Researcher: The target is a putative pre-16S rRNA nuclease from unclassified Acidobacteriota.

Target sequence: MEKMRVMALDVGEKTIGIAISDDLLMTAQSRPTLRRTNFDADMRHLRRLVEENEVQEVVVGNPLHMTGREGRQSKKAAAFARRLSEMIGIRVVMWDERLTSVAAEEHLRDLGLKWRQRRKHIDQIAAMLILQNYLENRRA

Starting antibody Fv, numbered sequentially along each chain: VH: EVQLAESGGGLVQPGGSLRLSCAASGFTFSDYIMHWVRQVTGNGLEWVSTIALMGFTYYSDSVKGRFTVSRENAKNALFLQINGLRAGDTAVYYCARNRLGRDFAIDLWGRGTLVTVSS VL: DIQMTQSPSSLSASLGDRVTITCRASQTIYNYLNWYQQKPGKAPKLLIYGASSLQIGVPSRFSGSGSGTDFTLTISSLQPEDFATYYCQQTYLPLRQTFGQGTRLEIK

All structures and binding outcomes here are computed predictions, not measurements.

Would VH F56I + VH F104Y + VL T91I strengthen the binder's grip?

Modeller: No, the predicted grip is far weaker, with no reliable pose. VH F56 lay against target R44, R47 and I88, VH F104 covered target G89 to R91, and VL T91 only grazed target R91. Losing one ring or adding a hydroxyl to the other could disturb packing, but the mutations' effects can't be separated.

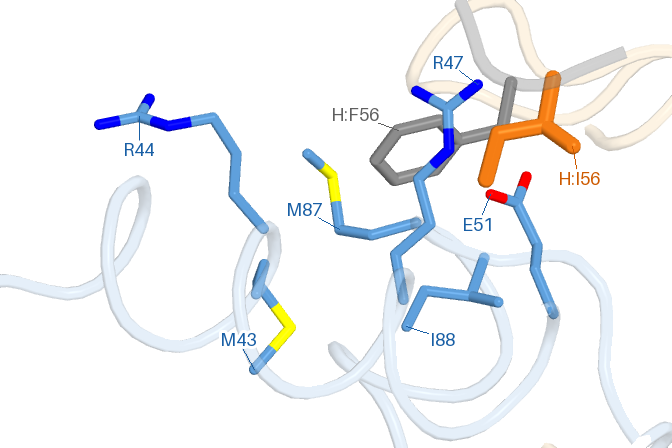
VH F56I near target R44, R47 and I88, with the old side chain gray, the new one orange and target residues blue. The close-ups each come from a single predicted structure, whose polar contacts are dashed; some don't hold up in repeat predictions, and the text doesn't count them.

Researcher: How would you categorise VH L53D?

Modeller: Strongly affinity-reducing in the prediction, which finds no convincing complex. This CDR-H2 leucine rested on target E86 and M87, with a backbone hydrogen bond to E86. Aspartate probably removes hydrophobic contact while putting a negative charge beside that glutamate.

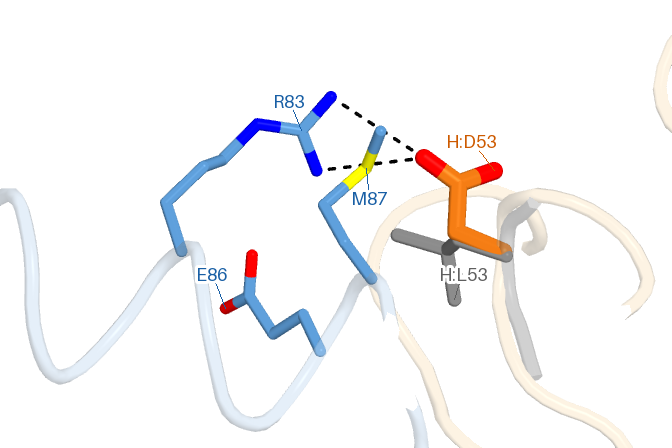
VH L53D with target R83, E86 and M87.

Researcher: Any binding benefit from VH L100R?

Modeller: Yes, a predicted benefit. The CDR-H3 leucine had no consistent target contact, whereas arginine forms a salt bridge with target E86, the likely source of the gain. This becomes the best design so far.

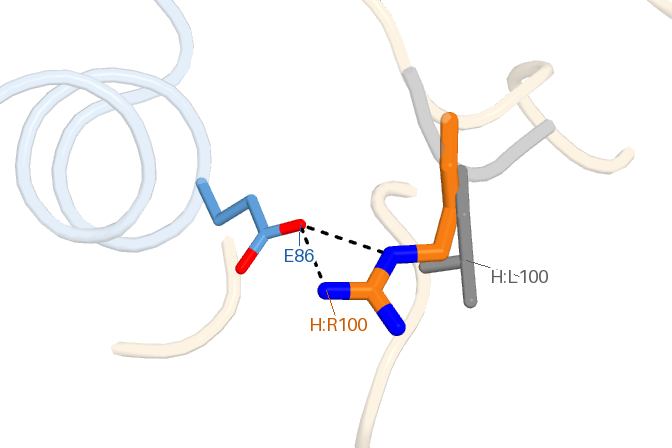
VH L100R with target E86.

Researcher: Does VL Y32D improve complementarity?

Modeller: No, predicted binding worsens sharply and the pose becomes uncertain. The CDR-L1 tyrosine lay against target R91 and hydrogen-bonded to it. Aspartate might seem a good partner for arginine, but it probably lacks the ring's reach and surface, and target E57 is nearby.

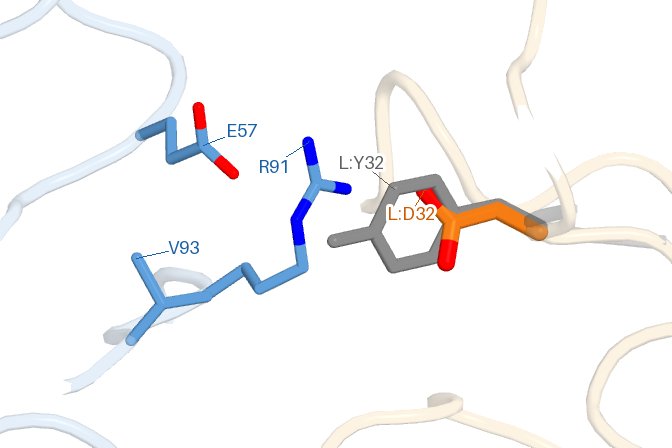
VL Y32D laid onto the earlier design's pose, with target E57, R91 and V93.

Researcher: What does VL R96M do to affinity?

Modeller: It lowers predicted affinity greatly. The CDR-L3 arginine formed a salt bridge with target E2, while neutral methionine merely brushes target Q56. Losing that pairing probably hurts, and VH R100 also ends up near the like-charged target R82.

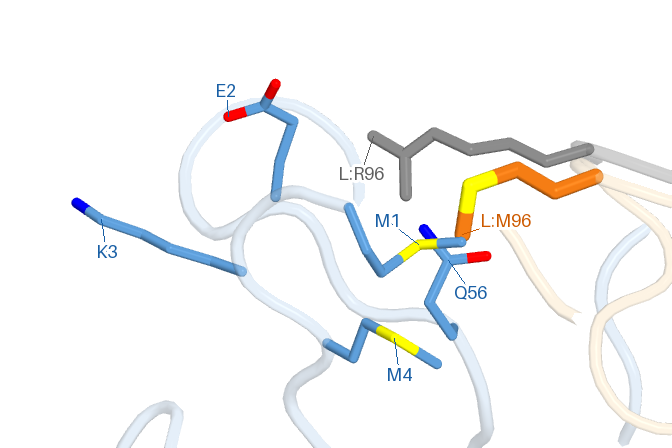
VL R96M with target E2 and Q56.

Researcher: Suppose VH R102Y were present. Would this be a poorer binder?

Modeller: No, it is predicted to be about as good. This CDR-H3 arginine only skimmed target R91 and V92, and tyrosine leans on target R82 instead. The new contact apparently adds little, so arginine stays.

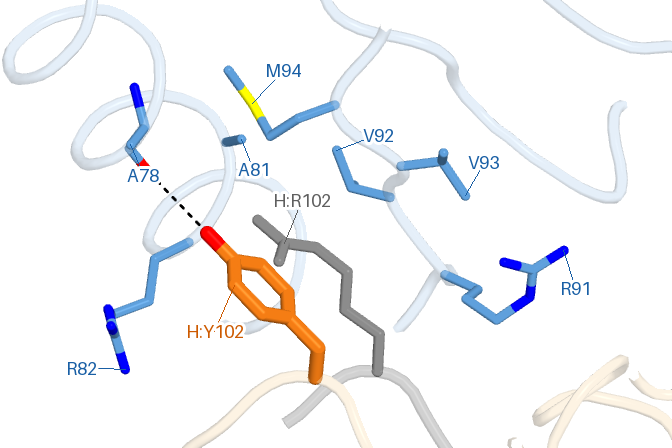
VH R102Y with target R82, R91 and V92.

Researcher: Would VL L95R strengthen the grip?

Modeller: Yes, it strengthens predicted binding. The CDR-L3 leucine hardly reached target Q56 and G89, while arginine hydrogen-bonds to the backbone of target V55. A long donor seems to suit this loop, though contacts also shift elsewhere: VH G101 gains a backbone bond to target E86, and VH Y58 leaves target R47. This is now the best design so far.

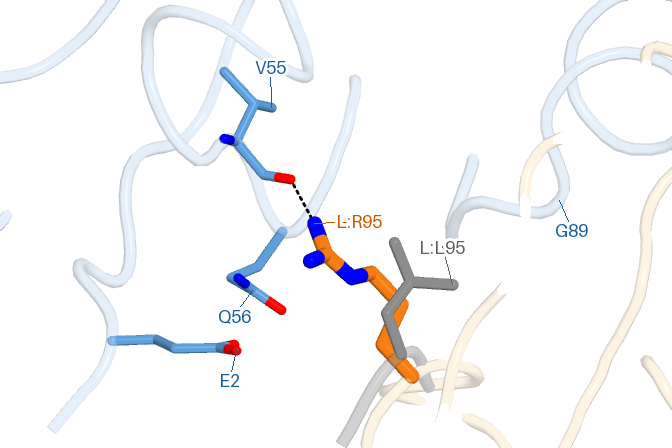
VL L95R with target V55, Q56 and G89.

Researcher: Which category does VH M54Y fall into?

Modeller: Affinity-reducing, by a large predicted margin, with no dependable pose. The CDR-H2 methionine nestled among target M43, R44 and M87, its backbone bonding to R47 and M87. A rigid ring may not fit between these helices as a flexible chain does.

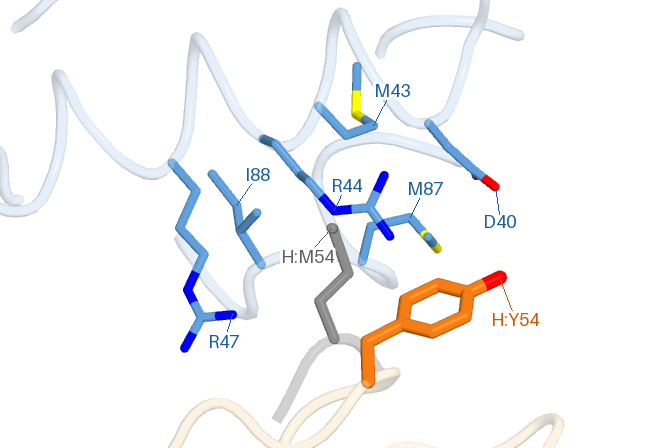
VH M54Y laid onto the earlier design's pose, with target M43, R44, R47 and M87.

Researcher: Is there any benefit from VL P94T?

Modeller: No predicted benefit, and no harm. The CDR-L3 proline touched target I90 and R91, and threonine keeps the R91 contact. Either small residue seems adequate, and the mutant isn't carried forward.

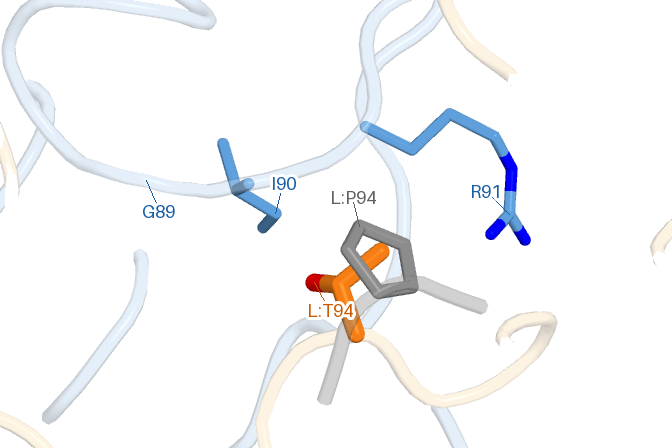
VL P94T with target I90 and R91.

Researcher: Does VH R102N improve the fit?

Modeller: No, predicted binding is essentially unchanged. In the best design so far, the arginine lies along target A81, R82, S85 and V92, while asparagine only grazes R91 to V93. Relief from repulsion by target R91 might offset the loss, but with tyrosine also tolerated, this position seems permissive. Arginine remains.

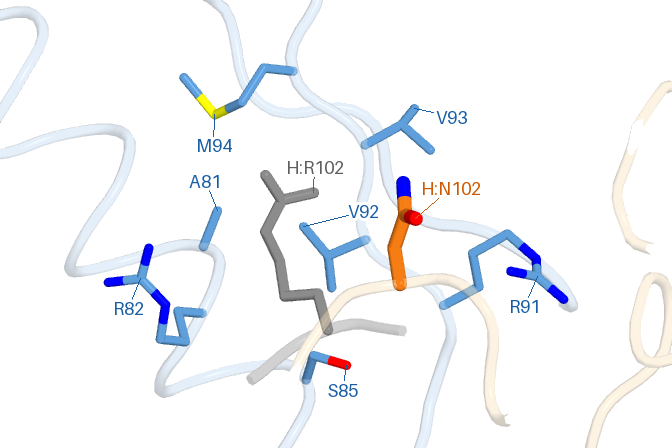
VH R102N with target A81, R82, S85, R91 and V92.

Researcher: How does VL Y92K affect affinity?

Modeller: Predicted affinity drops steeply. The CDR-L3 tyrosine hydrogen-bonded to target E57 and Y134, and through its backbone to target R91. Lysine loses those bonds and sits near target R138, and the pose shifts. Repulsion between the positive charges is a plausible cause.

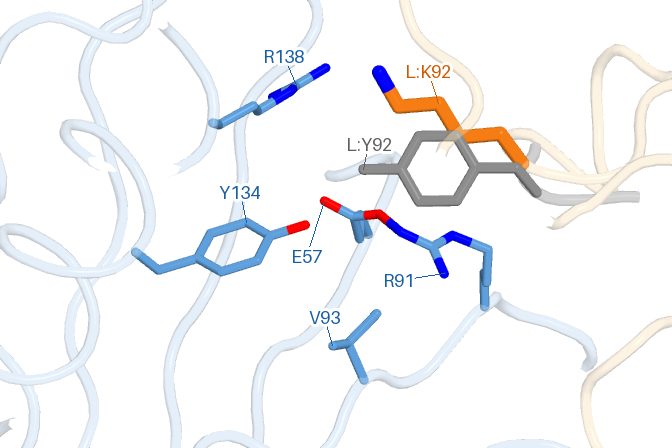
VL Y92K with target E57, R91, Y134 and R138.

Researcher: With VH I33L, would the binder be poorer?

Modeller: No, about as good in the prediction. Both isomers rest against target E86 from CDR-H1, so the branching seems to matter little. Isoleucine is kept.

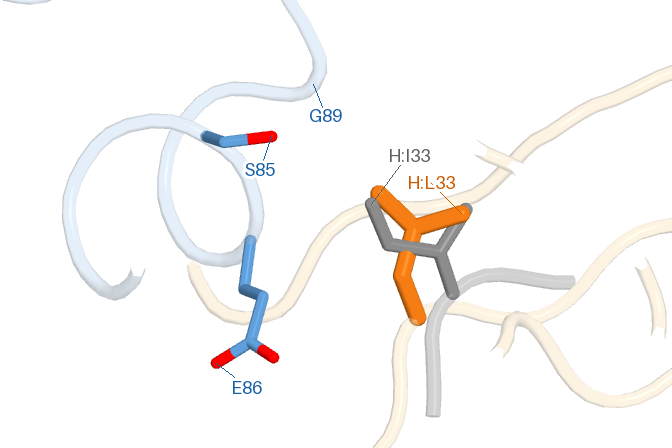
VH I33L with target S85, E86 and G89.

Researcher: Would VL R95T tighten the grip?

Modeller: No, it weakens the predicted grip. Threonine hydrogen-bonds to target Q56 but loses arginine's bond to the V55 backbone. Leucine lacked that bond too, suggesting that arginine's reach and polar tip both matter.

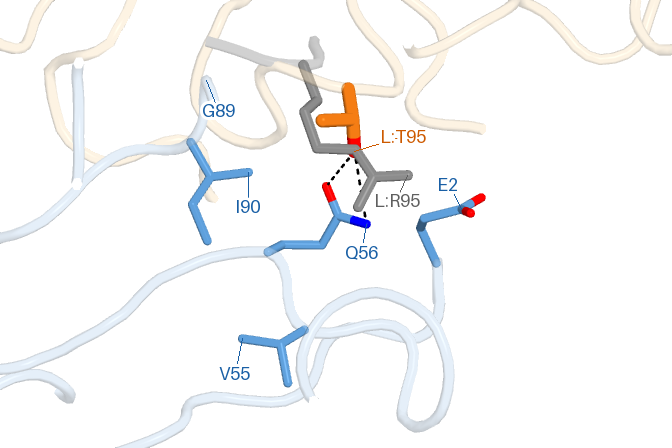
VL R95T with target V55 and Q56.

Researcher: How would you categorise VL Y92V + VL P94T + VL Q97P?

Modeller: Affinity-enhancing, as modelled. VL V92 gives up tyrosine's bonds to target E57 and Y134, but touches target M4 and keeps the backbone bond to target R91. VL T94 stays against R91 and gains a hydrogen bond to the target G89 backbone. Neither residue at VL 97 makes steady contact, though proline might reshape CDR-L3. VL P94T alone was neutral, and no single mutation can take the credit. All three enter the best design so far.

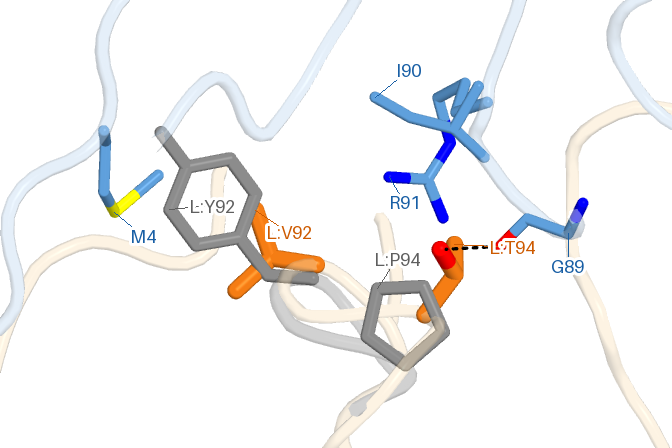
VL Y92V + VL P94T with target M4, G89 and R91, the old binder laid onto the new pose.

Researcher: Any benefit from VH A52T + VH F56L + VH F104L?

Modeller: None, it's a predicted liability. VH T52 keeps alanine's contact with target I88 and adds a hydrogen bond to the target M87 backbone. VH L56 still meets target R47 and I88, but VH L104 loses phenylalanine's hold on target G89 to R91. That loss is a plausible cause, though it isn't isolated.

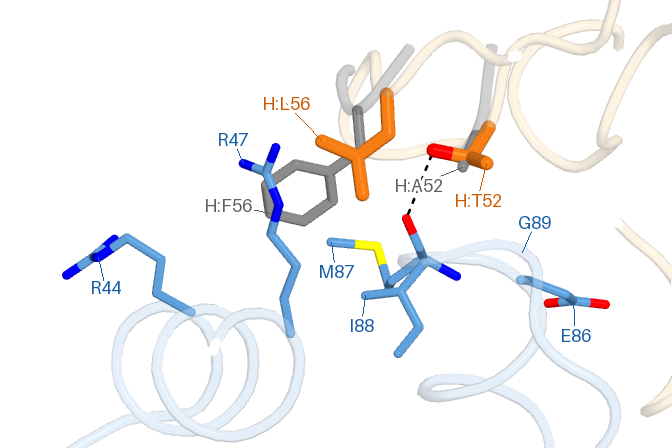
VH A52T + VH F56L with target R47, M87 and I88.

Researcher: Does VH I33E + VH L53P + VL L93S improve complementarity?

Modeller: No, predicted binding is far worse, and no trustworthy pose emerges. VH I33 and L53 both touched target E86, and VL L93 lay against target E2 and Q56. Glutamate could repel E86, proline could disrupt the backbone bond to it, and serine offers less surface. Any of these might be responsible.

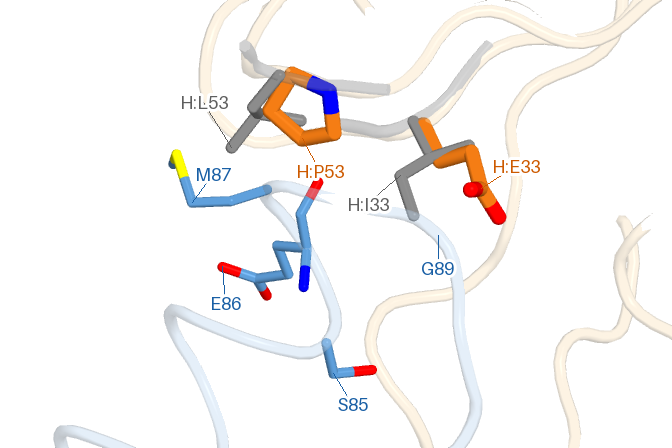
VH I33E + VH L53P laid onto the earlier design's pose, with target E86 and M87.

Researcher: What does VL Y30F do to affinity?

Modeller: Nothing meaningful: predicted affinity holds steady. Either ring at this CDR-L1 position lies against target M4 and R138, so the hydroxyl appears dispensable. Tyrosine stays.

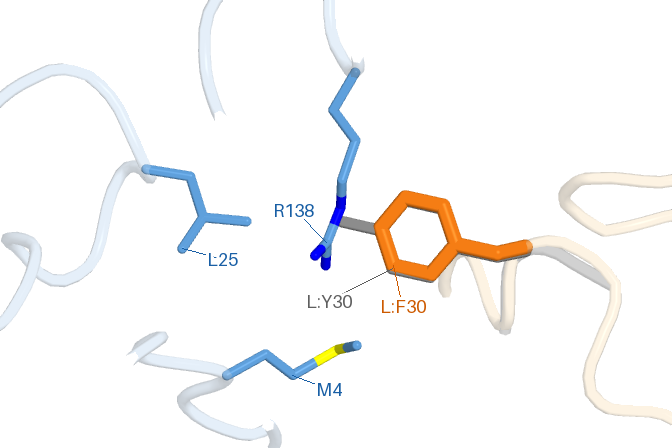
VL Y30F with target M4, L25 and R138.

Researcher: Which design is best overall?

Modeller: The one carrying VH L100R + VL Y92V + VL P94T + VL L95R + VL Q97P. It is predicted to bind far better than the start, with a confidently modelled interface.

Final sequence: VH: EVQLAESGGGLVQPGGSLRLSCAASGFTFSDYIMHWVRQVTGNGLEWVSTIALMGFTYYSDSVKGRFTVSRENAKNALFLQINGLRAGDTAVYYCARNRRGRDFAIDLWGRGTLVTVSS VL: DIQMTQSPSSLSASLGDRVTITCRASQTIYNYLNWYQQKPGKAPKLLIYGASSLQIGVPSRFSGSGSGTDFTLTISSLQPEDFATYYCQQTVLTRRPTFGQGTRLEIK

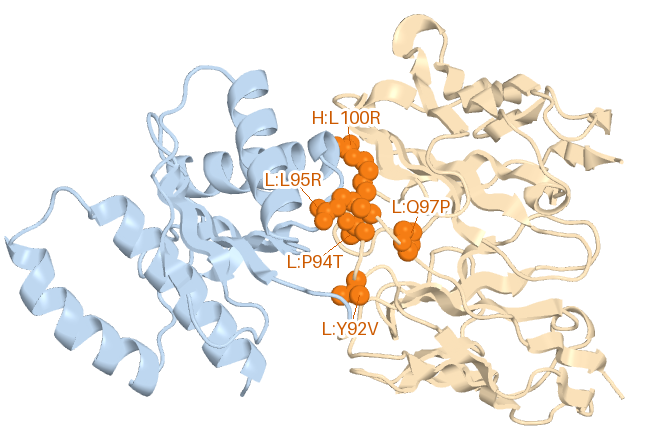
The whole final complex, with the target pale blue, the binder pale orange and side chains that differ from the start as orange spheres.

Researcher: What does this target want from a binder?

Modeller: The predictions favor hydrophobic and aromatic cover for target E86 to R91 and the neighbouring helix bearing M43 and R47. That means leucine at VH 53, flexible methionine at VH 54 and tyrosine at VL 32. Phenylalanines at VH 56 and 104 look worth keeping, although they were only changed in combinations.

They also favor arginines near acidic residues and backbone oxygens. VH R100 pairs with target E86, and VL R95 reaches target V55, Q56 and, in the final design, E51. VL R96 matters too, though its salt bridge to target E2 isn't evident in the final model. In the same loop, VL V92, T94 and P97 are favored as a set.

VH 102 tolerates varied side chains, and VH 33 and VL 30 accept conservative swaps. The predictions argue against acids beside target E86, a bulky ring at VH 54, aspartate at VL 32, lysine at VL 92 near target R138, and giving up the arginine at VL 95 or 96.